Scientist: The target is an ABM domain-containing protein, or possibly one domain of it: MIGVITHHWAKPDLVGEARTLLDGNGEAQSRHSGFLSRQTLISRSDPTKITTLVVWESNEIYDGWRASPERERAMSGADELWSRPAESERFDMVD

The starting design is a 92-residue minibinder: QIIEADKDLEPYLPDLVLEAELRFDISKGKSEEEIEEQGRKIAKASGKLLKHELRQQGLENLTIFFSWKKEGDKIIITHYVFEEEKAEEILR

Predicted structure:
Amino acid sequence: MIGVITHHWAKPDLVGEARTLLDGNGEAQSRHSGFLSRQTLISRSDPTKITTLVVWESNEIYDGWRASPERERAMSGADELWSRPAESERFDMVD
Amino acid sequence: QIIEADKDLEPYLPDLVLEAELRFDISKGKSEEEIEEQGRKIAKASGKLLKHELRQQGLENLTIFFSWKKEGDKIIITHYVFEEEKAEEILR
């Protein structure tokens, strides 16, 4: 299993739209074979910061998701929403 | 650090730092025991991610409890985040 933590920073006037797009991305992820779980965190100190915690069965499955037409459609128009580049880190989940 | 709850946490909910819920589909063709084992693995993995992120936000010395239940064709996992001192009280 792998975990992925991603931070997004929305433009201040686009936080609602960013939330909607990211939740739609989560819906698309949930239909992808090998998706396990997703959590969304909203920063208390920076209300424009949206953090997602996602668990996948494997690196190969997550690589397949990142390259998928489903992700491309779900994230369409996303580049206009951000005030700064997203930051993402992938983790091996050890027992 | 990521602990399956062995008692009702309702009395302690006013002291929660955070509560989070996960839902996933029951895998076809798996036994009840296999589904439970998968559920525990997901609960521990997602709990470790949550704890890592909270630590990055400056929230250290946390313990995460989890519970799971079956609802129809889904497994529901709940994470209950407490400060370590409160968690020690719960575990007594």
């Amino acid at each position: 299993m792998i975990g992925v933590i991603t931070h997004h920073w929305a433009k201040p006037d686009l936080v609602g739209e960013a939330r909607t797009l990211l939740d739609g991305n989560g819906e698309a992820q949930s239909r992808h074979s090998g998706f396990l779980s997703r959590q969304t965190l909203i920063s208390r100190s920076d209300p424009t910061k949206i953090t997602t915690l996602v668990v996948w069965e494997s690196n190969e499955i997550y690589d397949g998701w990142r390259a998928s037409p489903e992700r491309e459609r779900a994230m369409s128009g996303a580049d206009e929403l951000w005030s700064r580049p997203a930051e993402s880190e992938r983790f091996d989940m050890v027992d | 650090q990521i602990i399956e709850a062995d008692k009702d946490l309702e009395p302690y909910l006013p002291d929660l730092v955070l509560e989070a819920e996960l839902r996933f589909d029951i895998s076809k063709g798996k036994s009840e025991e296999e589904i439970e084992e998968q559920g525990r693995k997901i609960a521990k993995a997602s709990g470790k991610l949550l704890k890592h992120e909270l630590r990055q936000q400056g929230l250290e010395n946390l313990t995460i409890f989890f519970s799971w239940k079956k609802e129809g064709d889904k497994i529901i996992i709940t994470h209950y985040v407490f400060e370590e001192e409160k968690a020690e009280e719960i575990l007594r």

Where do they meet?

Colleague: Mainly on the target's strands. The binder's first helix lies against target I5, L36, L41, L53, F91 and M93, and its second strand touches target S37 and Q39. All structures and effects here are computed by modelling the interface, not measured. Each mutant is compared with the baseline, the best design so far.

Scientist: What does W to V at position 68 do?

Colleague: The calculation is indifferent to it. This position is on the binder's third strand, where neither side chain makes lasting contact with the target. The baseline keeps W68.

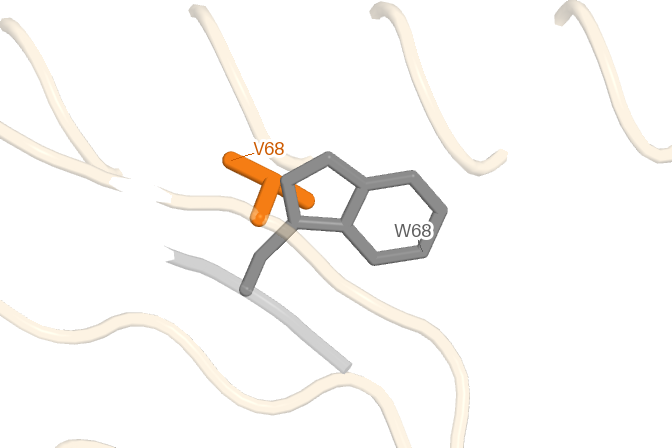
W to V at position 68, with no target residue near enough to draw; close-ups show old side chains in gray, new ones in orange and target residues in blue. Only one of the repeated predictions is pictured each time, with dashes for its possible hydrogen bonds; the text follows the consensus of the predictions, so the two can differ.

Scientist: And A to E at position 45 with L to E at position 50?

Colleague: That pair is strongly disfavored by the calculation. In the baseline's helix, A45 rests on target M1 and M93, and L50 on target L41 and L53. The mutant has no reliable placement. Burying charges against these hydrophobic residues is probably costly, though either mutation could be responsible.

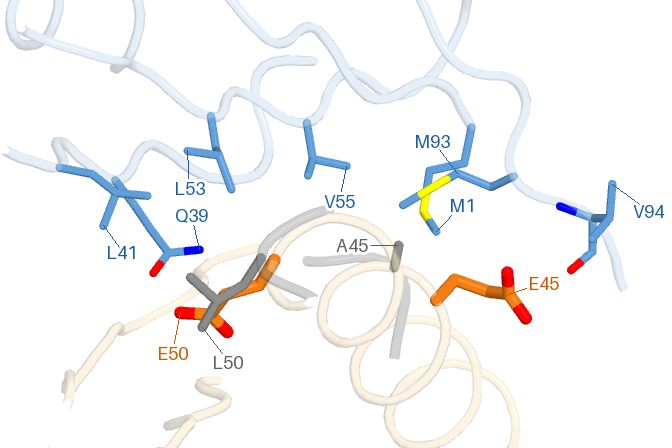
A to E at position 45 and L to E at position 50, with target M1, L41, L53 and M93.

Scientist: What about A to L at position 20, A to G at position 45 and L to M at position 49?

Colleague: This mutant is predicted to bind much more weakly, and its position on the target becomes uncertain. Binder A20, on the second strand, only grazes target Q39, but L49 nestles among target G3, I5, L53 and M93. Methionine may fit there less well, or glycine may loosen the helix; the three effects can't be separated.

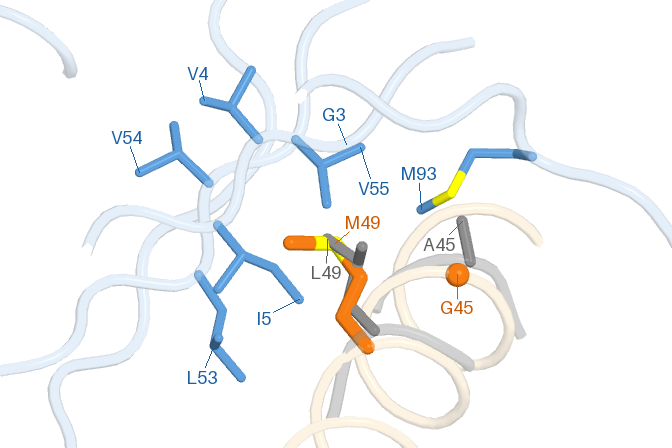
L to M at position 49 and A to G at position 45, near target G3, I5, L53 and M93.

Scientist: How do S to Q at position 46 and H to F at position 79 fare?

Colleague: They are computed to be favorable and enter the baseline. On the binder's helix, S46 hardly reaches the target. Q46 hydrogen-bonds to target S37 and Q39 and to the backbone of S37 and L53, and lies against V55. Binder E53 also gains a hydrogen bond to target H7. Position 79, on the fourth strand, just brushes target Q39 either way. The longer reach of glutamine's amide is the likelier explanation, but it isn't isolated.

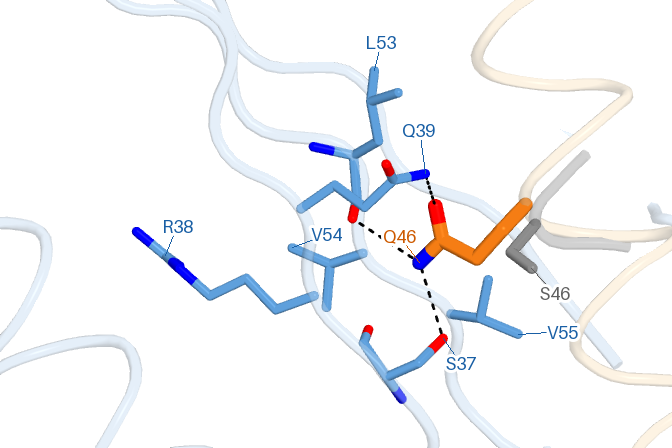
S to Q at position 46, among target S37, Q39, L53 and V55.

Scientist: Suppose we take I to P at position 26 and E to F at position 53.

Colleague: Predicted binding is essentially unchanged, so the baseline stands. Binder position 26 is in a loop and makes no regular contact with either residue. On the helix, F53 trades the hydrogen bond to target H7 for packing against I5, H7, L41, T51 and L53. Binder Q46 loses its bond to the target's S37 backbone, so gains and losses may cancel.

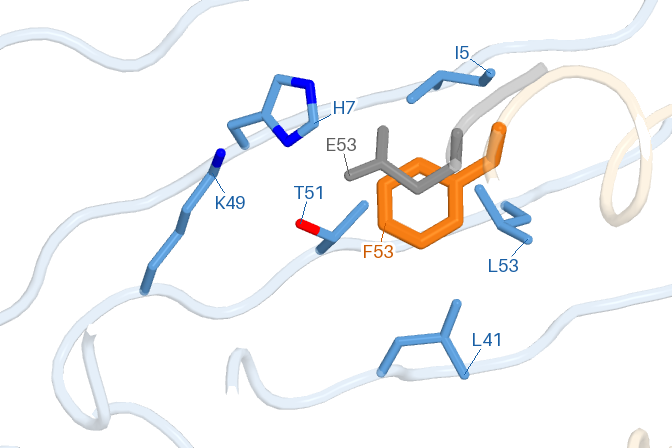
E to F at position 53, with target I5, H7, L41, T51 and L53.

Scientist: And E to T at position 19, L to A at position 22 and E to F at position 53?

Colleague: The calculation disfavors that combination. F53 covers target H7, L41, T51 and L53. On the binder's second strand, position 19 stays out of steady contact, while A22 gives up leucine's hold on target Q39 and merely skims R38. Binder Q46 loses hydrogen bonds to target Q39 and the S37 backbone, which may contribute.

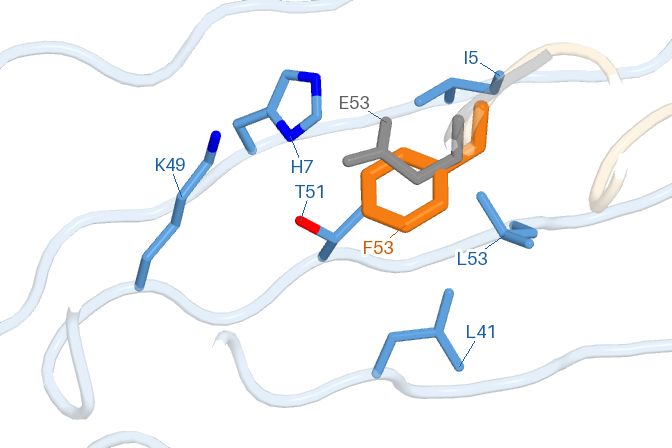
E to F at position 53, beside target H7, L41, T51 and L53.

Scientist: What about just E to T at position 19 and E to F at position 53?

Colleague: Weaker binding is predicted here too, so the loss doesn't require A22. F53 packs as before, and binder Q46 loses some contact with target S37 and L53. Both mutants share T19, making it a suspect, although its lack of direct contacts leaves the reason unclear. Neither is kept.

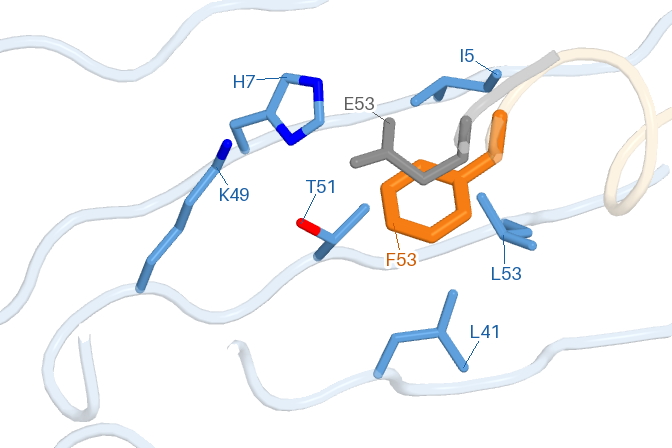
E to F at position 53, facing target H7, L41, T51 and L53.

Scientist: What happens with L to S at position 18, L to A at position 22 and E to F at position 53?

Colleague: This mutant is predicted to bind more tightly and becomes the baseline. On the second strand, S18 hydrogen-bonds to target Q39, where leucine made no stable contact, and A22 rests on target S37. Binder A20 now meets target Q39, and E21 forms a backbone hydrogen bond with target R38. F53 keeps its broad packing, though Q46 sheds some contacts. The smaller side chains may let the strand settle against the target's strand edge, but the credit belongs to the set.

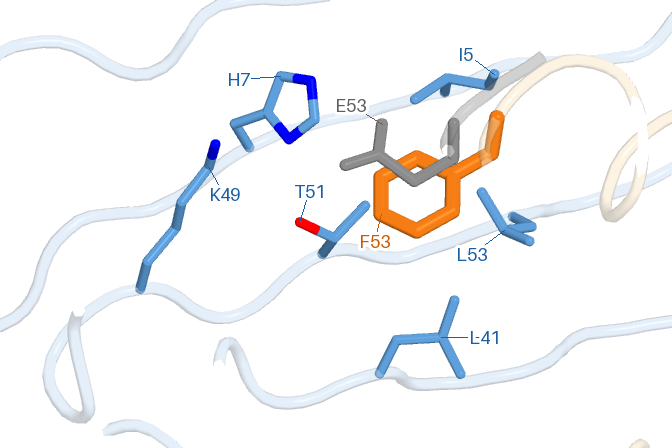
E to F at position 53, surrounded by target I5, H7, L41, T51 and L53.

Scientist: From there, what about E to T at position 21 and A to L at position 22?

Colleague: They are computed to be highly unfavorable. Binder position 21 loses its backbone bond to target R38, and L22 touches target Q39 instead of S37. Binder S18 lets go of target Q39, and R23 of target S30 and F35. The strand seems to be displaced, perhaps by leucine's bulk, though threonine could contribute.

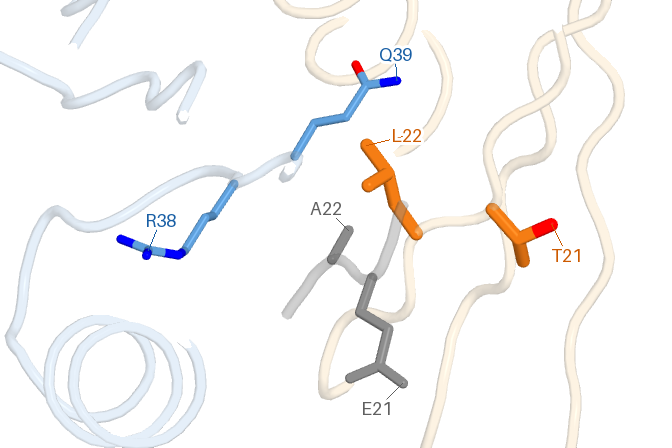
E to T at position 21 and A to L at position 22, near target R38 and Q39, with the old binder laid onto the new pose.

Scientist: And E to A at position 21 alone?

Colleague: It is computed to be about neutral, and E21 stays. Alanine removes a negative charge near target E27 and preserves the backbone bond to target R38. The main chain apparently matters more here than the charge.

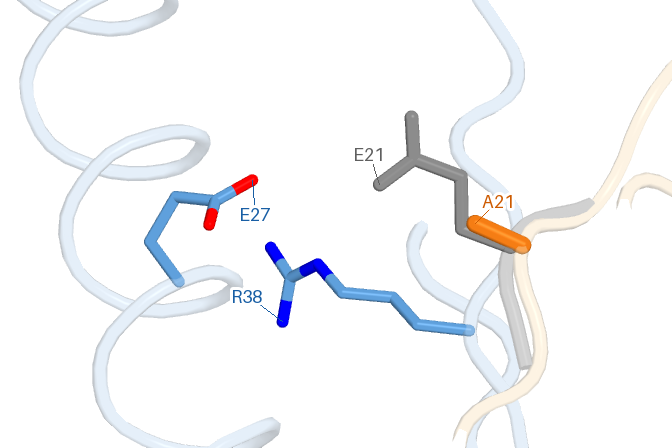
E to A at position 21, with target E27 and R38.

Scientist: How about I to L at position 42 with L to Q at position 50?

Colleague: Much weaker binding is predicted, with no dependable arrangement of the complex. These helix residues normally touch target L36 and L53, respectively. The first swap changes only shape, while the second puts a polar group on a hydrophobic contact. I suspect the second, without proof.

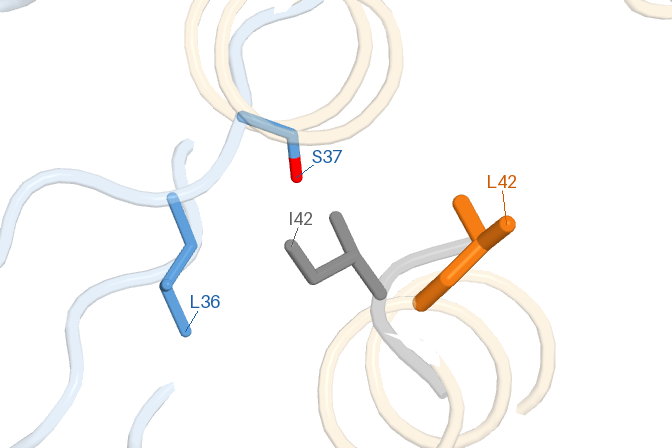
I to L at position 42, near target L36 and S37, with the mutant laid onto the baseline's pose.

Scientist: What does Q to V at position 46 do?

Colleague: The calculation strongly disfavors it and finds no convincing pose. Binder Q46 hydrogen-bonds to target S37 and the L53 backbone. Valine's side chain can do neither, and its branching suits a helix poorly. Since the original serine allowed a complex, this position seems to prefer polar residues.

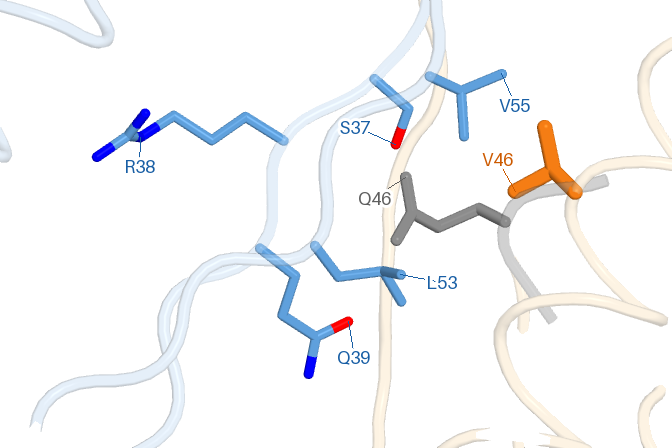
Q to V at position 46, with target S37, Q39, L53 and V55.

Scientist: And L to R at position 50?

Colleague: That mutation alone is computed to be very unfavorable, leaving the binder without a clear placement. A long, charged side chain replaces the leucine resting on target L53. Together with the glutamate and glutamine mutants, it suggests this spot needs to stay hydrophobic.

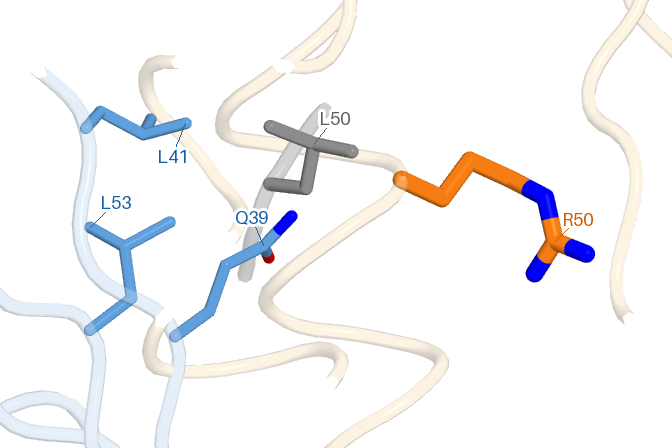
L to R at position 50, near target Q39, L41 and L53, with the mutant laid onto the baseline's pose.

Scientist: What if Q to L at position 46, L to R at position 50 and K to L at position 74 come together?

Colleague: The mutant is predicted to bind far more weakly, again with no trustworthy pose. It removes the side chains behind Q46's hydrogen bonds and the salt bridge from K74, on the binder's fourth strand, to target E27. R50 is damaging enough by itself, so we learn little about the other two.

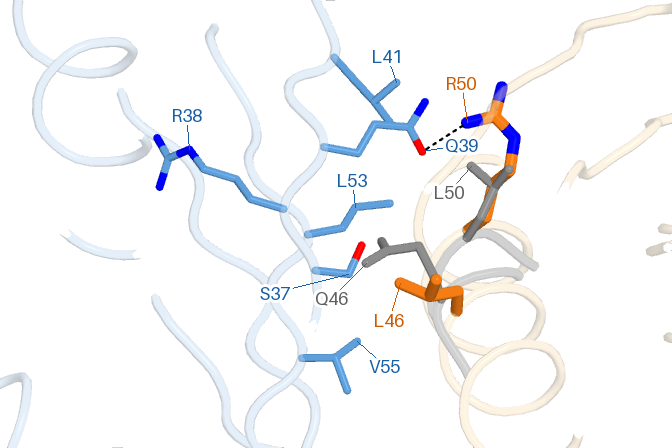
Q to L at position 46 and L to R at position 50, with target S37, Q39, L41, L53 and V55.

Scientist: What about E to Q at position 19, I to M at position 42 and F to E at position 79?

Colleague: These are heavily disfavored by the calculation. Binder M42 still touches target L36, and position 19 loses only a glancing contact. E79 scarcely reaches target Q39, which F79 lies against in this baseline. Binder R23 also loses its bond to the target's S30 backbone, and Q46 its contact with target V55. These modest changes don't fully explain so large a drop.

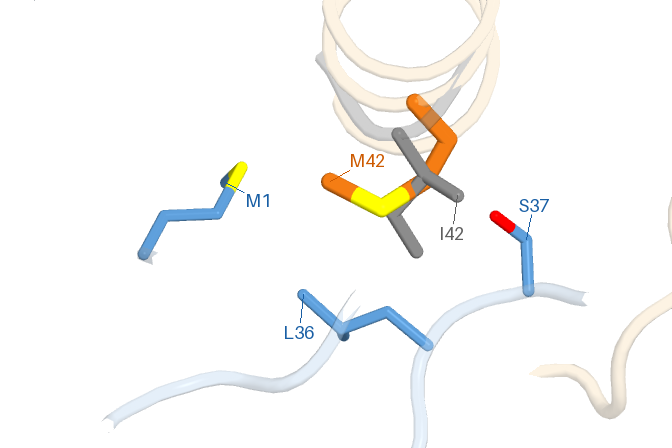
I to M at position 42, near target M1, L36 and S37.

Scientist: And R to S at position 23 with A to V at position 45?

Colleague: The computed effect is very unfavorable. On the second strand, binder R23 lies against target S30 and F35, bonds to the S30 backbone and pairs its own backbone with target L36. Serine keeps only faint contacts, and binder S18 and E21 lose their hydrogen bonds too. V45 adds packing on target V55 and M93, yet the strand comes loose, either from losing arginine or because valine shifts the helix.

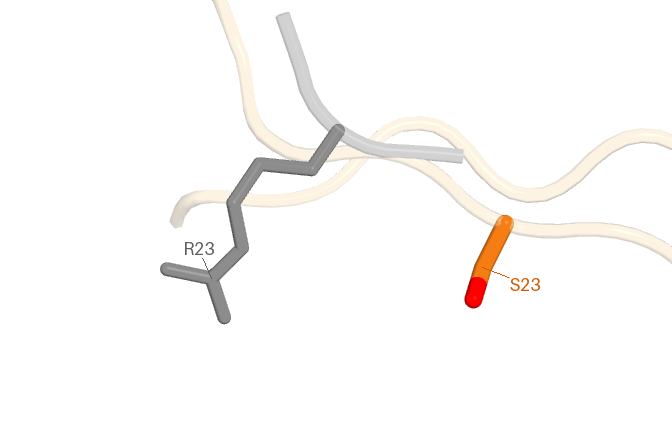
R to S at position 23, with the old binder laid onto the new pose and no target residue near enough to draw.

Scientist: What does D to E at position 15 do?

Colleague: It is favored by the calculation and joins the baseline. Neither residue, on the binder's second strand, consistently touches the target, so the contacts don't explain the gain.

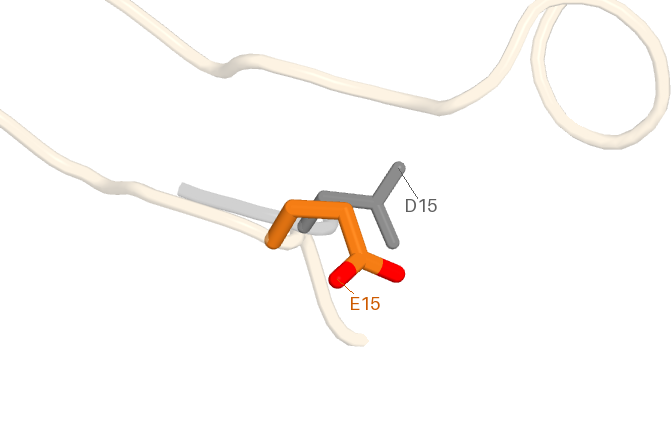
D to E at position 15, with no target residue near enough to draw.

Scientist: Which design comes out best overall?

Colleague: That one, which has a confidently modelled interface and is predicted to bind much more tightly than the start. It carries E15, S18, A22, Q46, F53 and F79: QIIEADKDLEPYLPELVSEAEARFDISKGKSEEEIEEQGRKIAKAQGKLLKHFLRQQGLENLTIFFSWKKEGDKIIITFYVFEEEKAEEILR

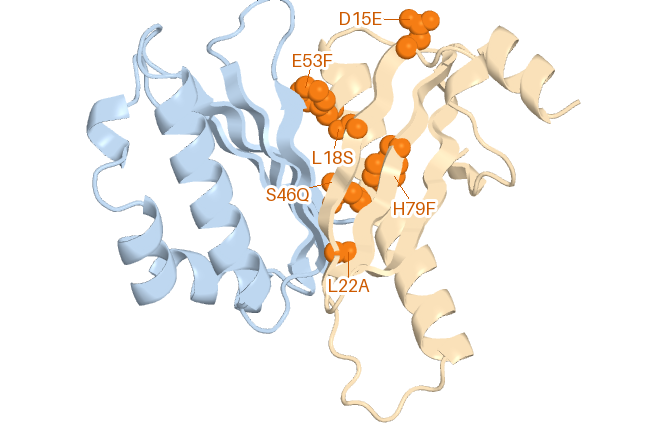
The whole final complex, with the target in pale blue, the binder in pale orange and side chains that differ from the start as orange spheres.

Scientist: So what does this target want from a binder?

Colleague: The predictions favor a hydrophobic helix face, with binder I42 on target L36, L49 among target I5, L53 and M93, and L50 on target L53. Beside these, they favor glutamine at position 46, bonding to target S37, Q39 and the L53 backbone. Binder F53 covers the patch around target H7 and L41, though it brings a gain only alongside S18 and A22.

They also favor a strand whose backbone pairs with target L36 and R38 through binder positions 23 and 21. The best design has serine at 18 bonding to target Q39, a small residue at 22 and arginine at 23, while position 21 accepts alanine. At the edges, binder K48 and K74 form salt bridges with target D95 and E27, though their value isn't isolated. The predictions argue against charged or polar residues at 50, hydrophobic replacements at 46, and combinations that pull the strand off the target's edge.